Tuning a minibinder against a DUF7716 domain-containing protein

The target is a DUF7716 domain-containing protein from the Burkholderia cepacia complex.

Target sequence: MPSVDFKNRTCTIDDFIALVRAKADRAEGYDPTCLYDVYGEDTDGDDFRVAQTIYVGDTVQVDDDDRAIYPEPVSALGYVFRYSCEHFQDVVDLACRQKPDASIEDIVRCLNHFGRYDDFLDLDAGPSPE

Starting binder: SERERRRRRELIRARIRRYLPDYEVVHIRVPPGAELARVRIRRRDAPDDDEYDEVIEVTDDREEFLAVLDEVRRR

Backbone model:
């Protein structure tokens, strides 16, 4: 049975990836109460690092002026939005479909590639040597 | 900047979640410096198949953005 205990707390990205890989972050079928966003430090690079601390919690809201409203703990940490649950789940699932034994490092590479280029990294396609 | 592109994706997703709750955001592409972002959406009750995805193009301007969403709703 999936638990909402993963929400509204910090964890390492490694532990959270494992949870997402096991689909423990979602119910059968669509359940809007299971939606979450992933937040992290506001850095210029935008890249996640292996073992990085993240916050997983309630989704970003918009007010009547379309301004983003973060959950209060996120603001207190100085964290910003990094990933939606839909994109995080899609990237992890696709990485594991391509490479069932994908490492945490592989999946972090996929998350960073998608975040930077808006495109999915093909784990099985290495760069061609010149 | 990458920070600005992240914030644009954040706002786009939040608006679509608010104004098109029957749709899932499959993919958002924000080219550097581009006025238009491309958003792939799918009805939540549709099969998980690219055939049912729709692509819309949106700006940061609220009225223009909502007009695009209104066209989607009219289908």

All structures and binding outcomes here are computed predictions, not measurements.

The first mutant carries p.Arg6Met and p.Val26Asn: predicted binding holds roughly steady versus the starting design. In the binder's first helix, Met6 gives up salt bridges to target Asp42 and Asp46, but escapes the like charge of Arg82 and rests against Phe81, so losses and gains may cancel. Binder residue 26 remains peripheral. Neither mutation is kept.

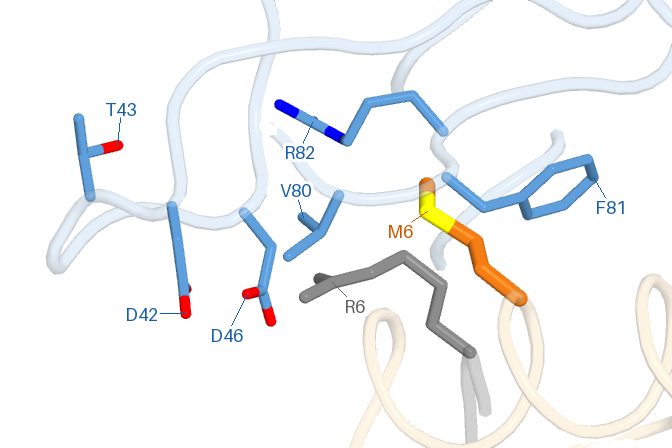
The p.Arg6Met site, with the old side chain gray, the new one orange, and target residues, including Asp42, Asp46, Phe81 and Arg82, blue. Here and below, any dashes link polar atoms that lie close in one sampled model; the discussion ignores those that don't recur across predictions.

If we introduce p.Arg9Lys and p.Glu24Arg, we see tighter predicted binding. Lys9 retains the salt bridge to target Asp118. On the binder's first strand, Glu24 lies near the similarly charged target Asp90, whereas Arg24 pairs with it. Turning repulsion into attraction is a plausible explanation, although the two mutations are not tested separately. Both are carried forward.

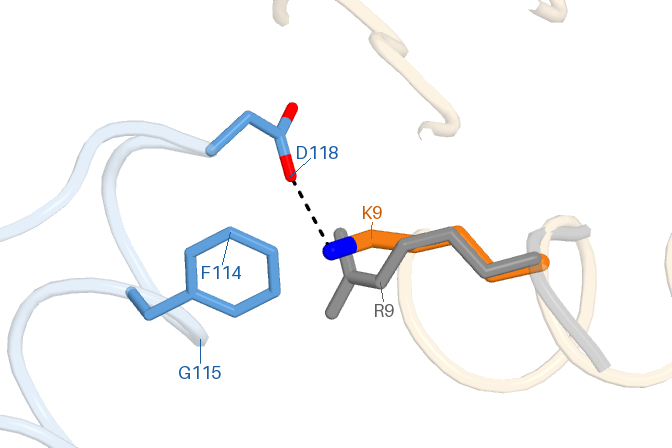
The p.Arg9Lys site with target Phe114, Gly115 and Asp118.

Next to the best design so far, the mutant with p.Glu2Tyr and p.Arg6Lys is predicted to bind worse. Tyr2 removes a negative charge near target Asp46 and adds packing. Lys6, however, loses the bridge to target Asp42 while still facing the positive Arg82, which may outweigh that benefit. Both are discarded.

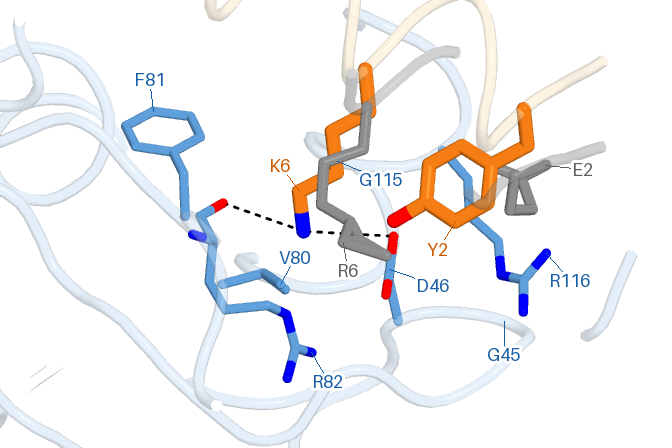
The p.Arg6Lys and p.Glu2Tyr sites with target Asp46, Phe81, Arg82 and Arg116.

If the binder takes on p.Arg6Gln and p.Arg18Trp, its modelled engagement with the target is impaired. Gln6 exchanges its salt bridges for a hydrogen bond to the backbone of target Gly115. Further along the helix, Arg18 bonds to the target backbone at Val62 and Asp63 and pairs with Asp64, whereas Trp18 only grazes Val62. Either loss could be responsible, and neither mutation stays.

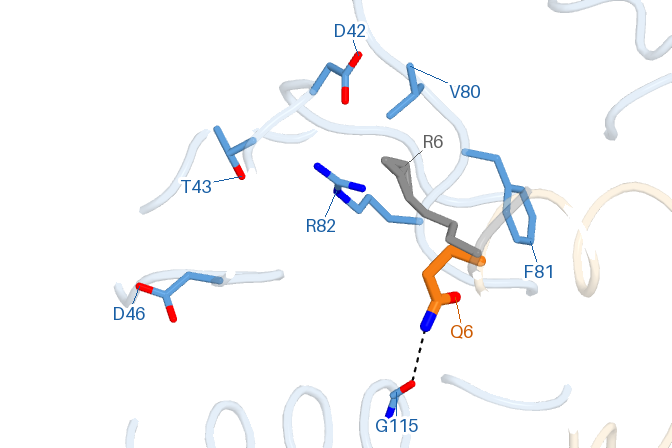
The p.Arg6Gln site with target Asp42, Asp46, Arg82 and Gly115.

With p.Arg13Leu and p.Ile28Leu, predicted binding improves over the best design so far. Arg13 hydrogen-bonds to target Ser84 and His87 and pairs with Glu86; Leu13 instead lies against target Phe81 and Ser84. Binder residue 28 makes little contact before or after. The patch facing position 13 may therefore reward nonpolar packing more than polar bonds, which must compete with water. Both mutations are kept.

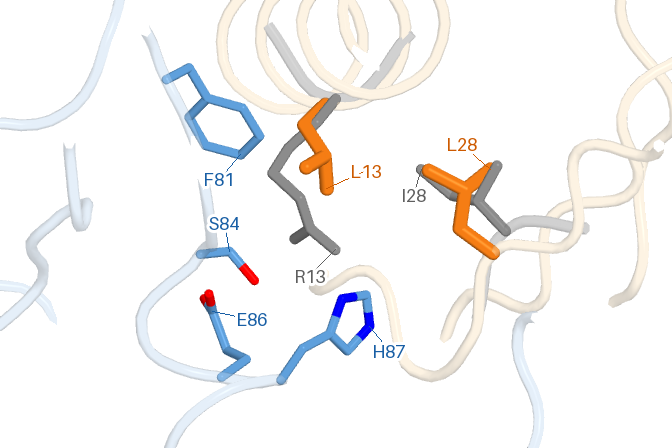
The p.Arg13Leu and p.Ile28Leu sites with target Phe81, Ser84, Glu86 and His87.

Introducing p.Glu10Ile and p.Arg17Met gives looser predicted binding. Ile10 still sits against target Val60, Tyr70 and Phe81 and adds Ala68, but cannot hydrogen-bond to Tyr70. Met17 keeps touching target Thr59 but forfeits salt bridges to Asp37 and Glu86. Here extra nonpolar contact apparently fails to repay the lost polar bonds, and the pair is dropped.

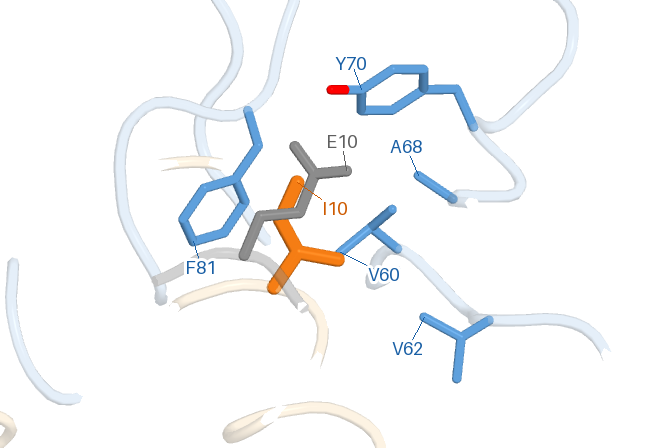
The p.Glu10Ile site with target Val60, Ala68, Tyr70 and Phe81.

Compared with the best design so far, the p.Arg18Lys mutant is predicted to bind about equally well. Lysine keeps the hydrogen bond to the backbone of target Val62 but loses the links to Asp63 and Asp64, suggesting that these add little. The binder retains Arg18.

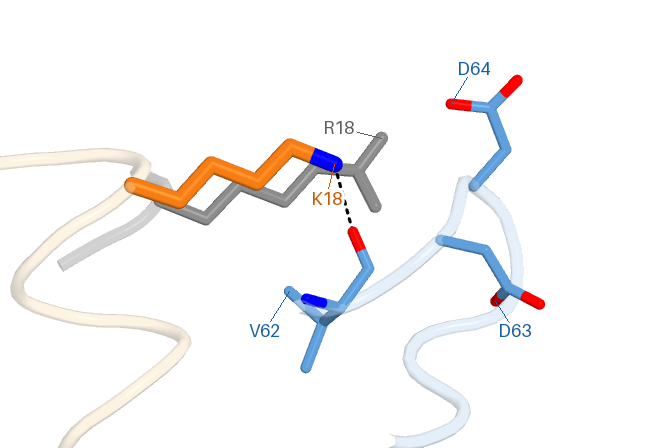
The p.Arg18Lys site with target Val62, Asp63 and Asp64.

If the binder acquires p.Lys9Phe and p.His27Asn, its engagement is expected to weaken. Phe9 settles against target Phe81 and His87, abandoning the Gly115 backbone and the charge of Asp118. On the binder's strand, Asn27 loses histidine's contact with target Phe114 and its bond to the Asp118 backbone. Both mutations withdraw from the same stretch of target, so blame cannot be apportioned. Neither is kept.

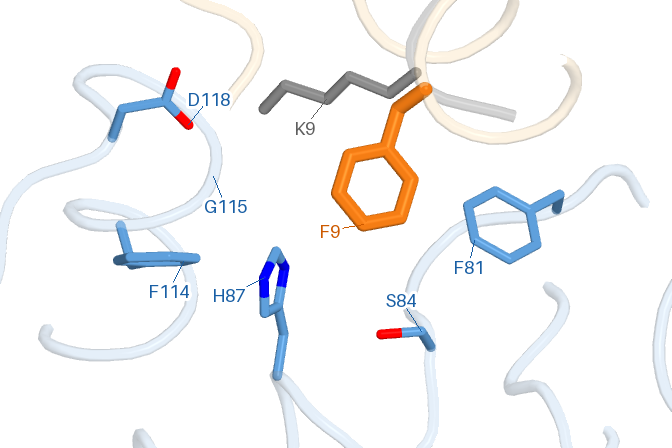
The p.Lys9Phe site with target Phe81, His87, Gly115 and Asp118.

With p.Leu11Arg and p.Arg17Val, predicted binding deteriorates versus the best design so far. Despite its complementary charge, Arg11 scarcely reaches target Asp66, against which leucine rests. The short Val17 loses the bridges to target Asp37 and Glu86 and most contact with Thr59. This again suggests that Arg17 matters, though again it is not changed alone. Both mutations are rejected.

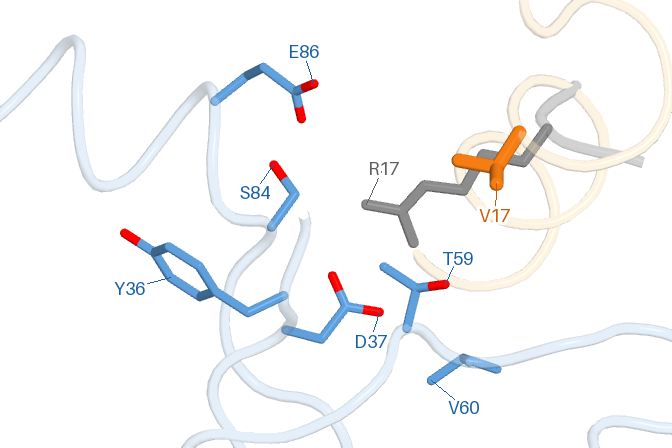
The p.Arg17Val site with target Asp37, Thr59 and Glu86.

If we introduce p.Leu13Phe, we see tighter computed binding. Leucine touches target Phe81 and Ser84, while the larger ring spreads across Ser84, Glu86 and His87. A backbone hydrogen bond to target His87 also shifts from binder Val26 to Leu28. The gain belongs to this single mutation, probably because a broad aromatic face covers the patch better. Phe13 is carried forward.

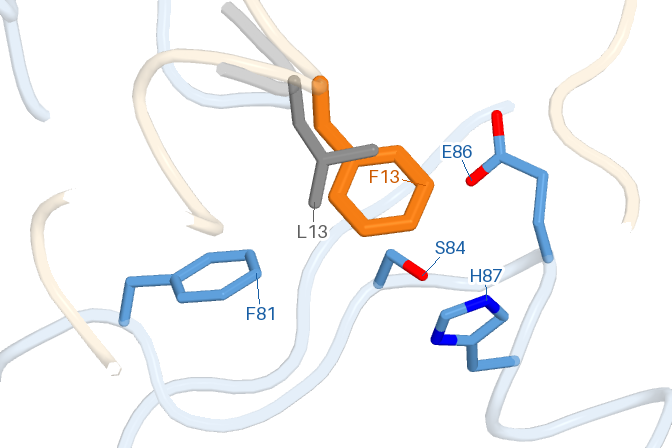
The p.Leu13Phe site with target Phe81, Ser84, Glu86 and His87.

Next to this new best design, the p.Arg18Lys mutant is modelled to bind about as well. Lys18 touches target Val62 and bonds to its backbone, once more giving up Asp63 and Asp64. Lysine thus appears tolerated in both backgrounds, but offers no advantage, and Arg18 stays.

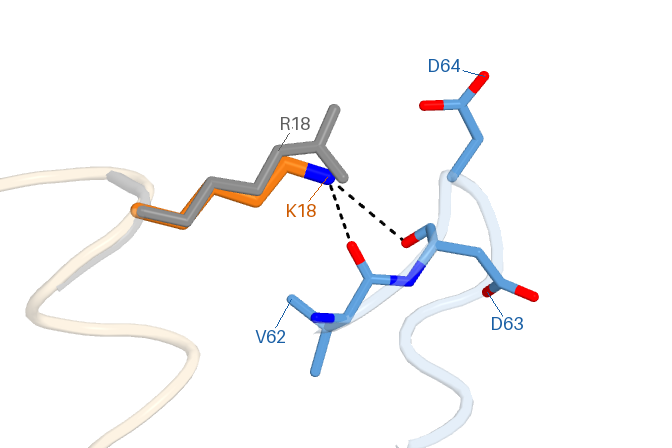
Target Val62, Asp63 and Asp64 around the p.Arg18Lys site.

If the binder takes on p.Arg24Val and p.Val30Ala, its predicted engagement is severely impaired. Arg24 lies along target Glu86, bonds to its backbone and pairs with Asp90; Val24 makes no lasting contact. In a binder loop, Ala30 preserves the hydrogen bond to target Asp118, which needs only the binder's backbone. The contacts therefore point to position 24 as the likelier cause. Both mutations are discarded.

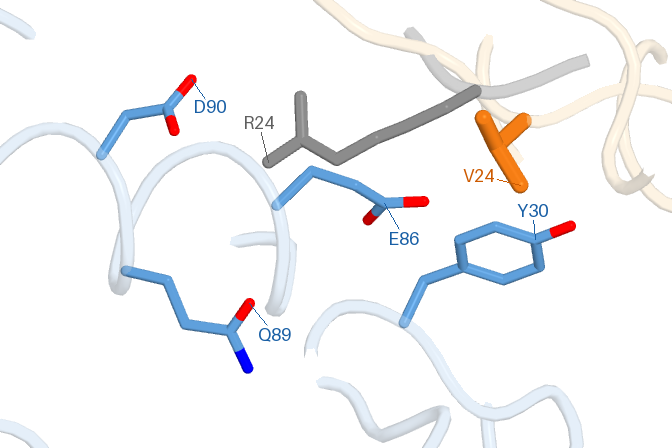
The p.Arg24Val site with target Tyr30, Glu86, Gln89 and Asp90.

With p.Lys9Arg and p.Arg62Ser, predicted binding holds about steady versus the best design so far. Arg9 engages target Gly115 and Asp118 just as lysine does, hinting that the earlier paired gain owes more to Arg24. In the binder's second helix, Ser62 replaces a salt bridge to target Asp66 with a hydrogen bond, apparently an adequate substitute. Neither is adopted.

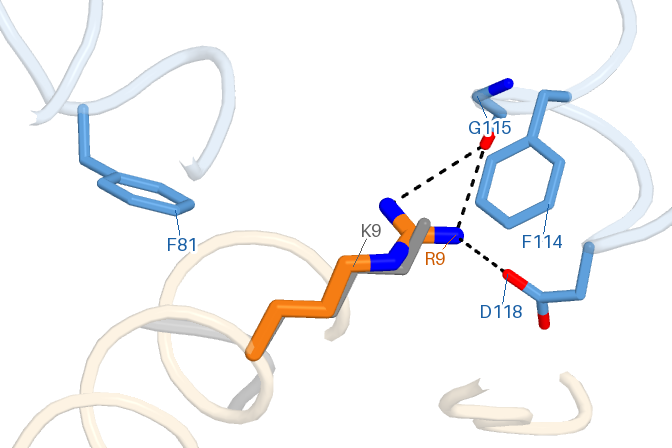
The p.Lys9Arg site with target Phe114, Gly115 and Asp118.

Introducing p.Glu2Asn leaves predicted binding essentially steady. Asn2 removes the like charge near target Asp46 and bonds to the backbone of Asp44. Both changes look favorable, so the contacts do not explain the lack of improvement. Glu2 remains.

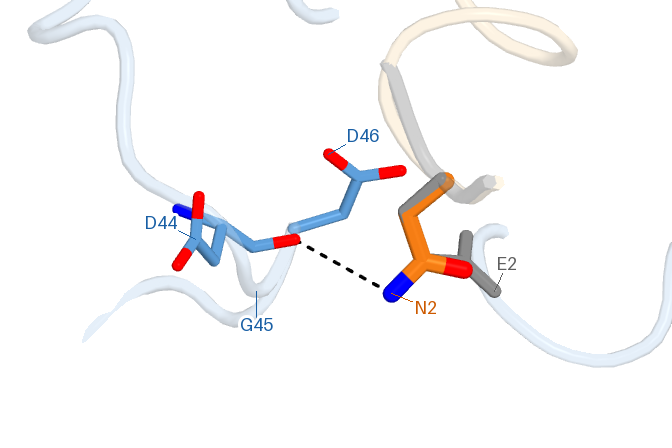
The p.Glu2Asn site with target Asp44, Gly45 and Asp46.

Beside the best design so far, the p.Leu11Tyr mutant is predicted to bind similarly. Leu11 now only brushes the target, whereas tyrosine nestles against target Val62, Asp66 and Ala68 and bonds to the backbone of the latter two. The cost of stripping water from these groups may offset the new contacts. The mutation is not kept.

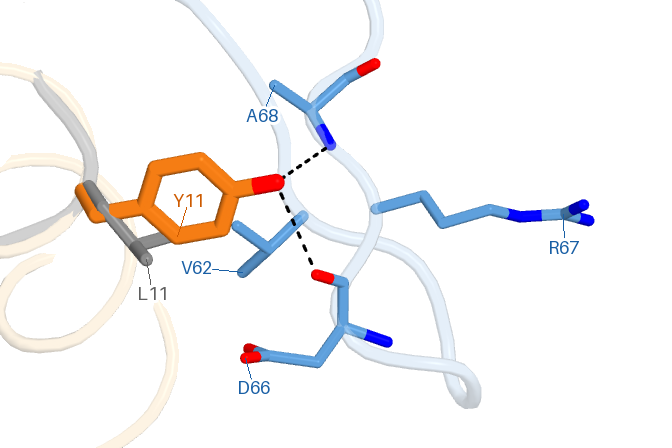
The p.Leu11Tyr site with target Val62, Asp66 and Ala68.

If the binder takes on p.Arg44Leu, its engagement is expected to be preserved. This loop residue leans on target Tyr30 in either form, and leucine also reaches Pro32. Its charge seems dispensable in this background, but with no clear gain, Arg44 stays.

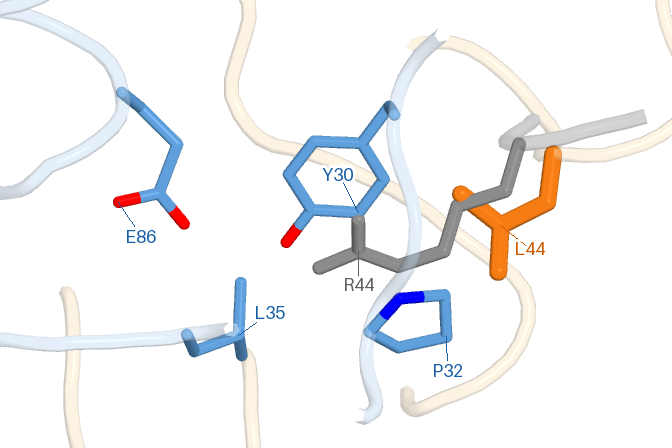
The p.Arg44Leu site with target Tyr30, Pro32 and Leu35.

The best design overall carries p.Arg9Lys, p.Arg13Phe, p.Glu24Arg and p.Ile28Leu. It is predicted to bind far better than the starting design, and its interface is modelled with confidence.

Final binder: SERERRRRKELIFARIRRYLPDYRVVHLRVPPGAELARVRIRRRDAPDDDEYDEVIEVTDDREEFLAVLDEVRRR

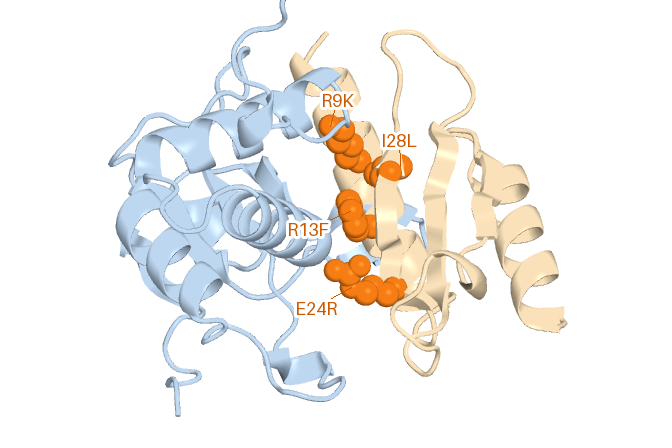
The final complex, with the target pale blue, the binder pale orange and side chains that differ from the start as orange spheres.

The predictions favor a binder that meets this acidic target with well-placed positive charges around an aromatic contact. The clearest single preference is for Phe13, against target Ser84, Glu86 and His87. Paired mutations support Arg24 opposite target Asp90, Arg17 between target Asp37 and Glu86, and lysine or arginine at position 9 beside target Asp118. Either basic residue also serves at position 18, by the backbone of target Val62. Binder Arg6, Glu10 and His27 seem worth retaining, although none is tested alone and methionine appears tolerated at position 6.

The predictions argue against an acidic or short nonpolar residue at binder position 24, and against hydrophobic replacements at 9, 17 and 18. Positions 2, 11, 44 and 62 each accept a substitution without clear benefit, so added contacts alone do not guarantee tighter predicted binding.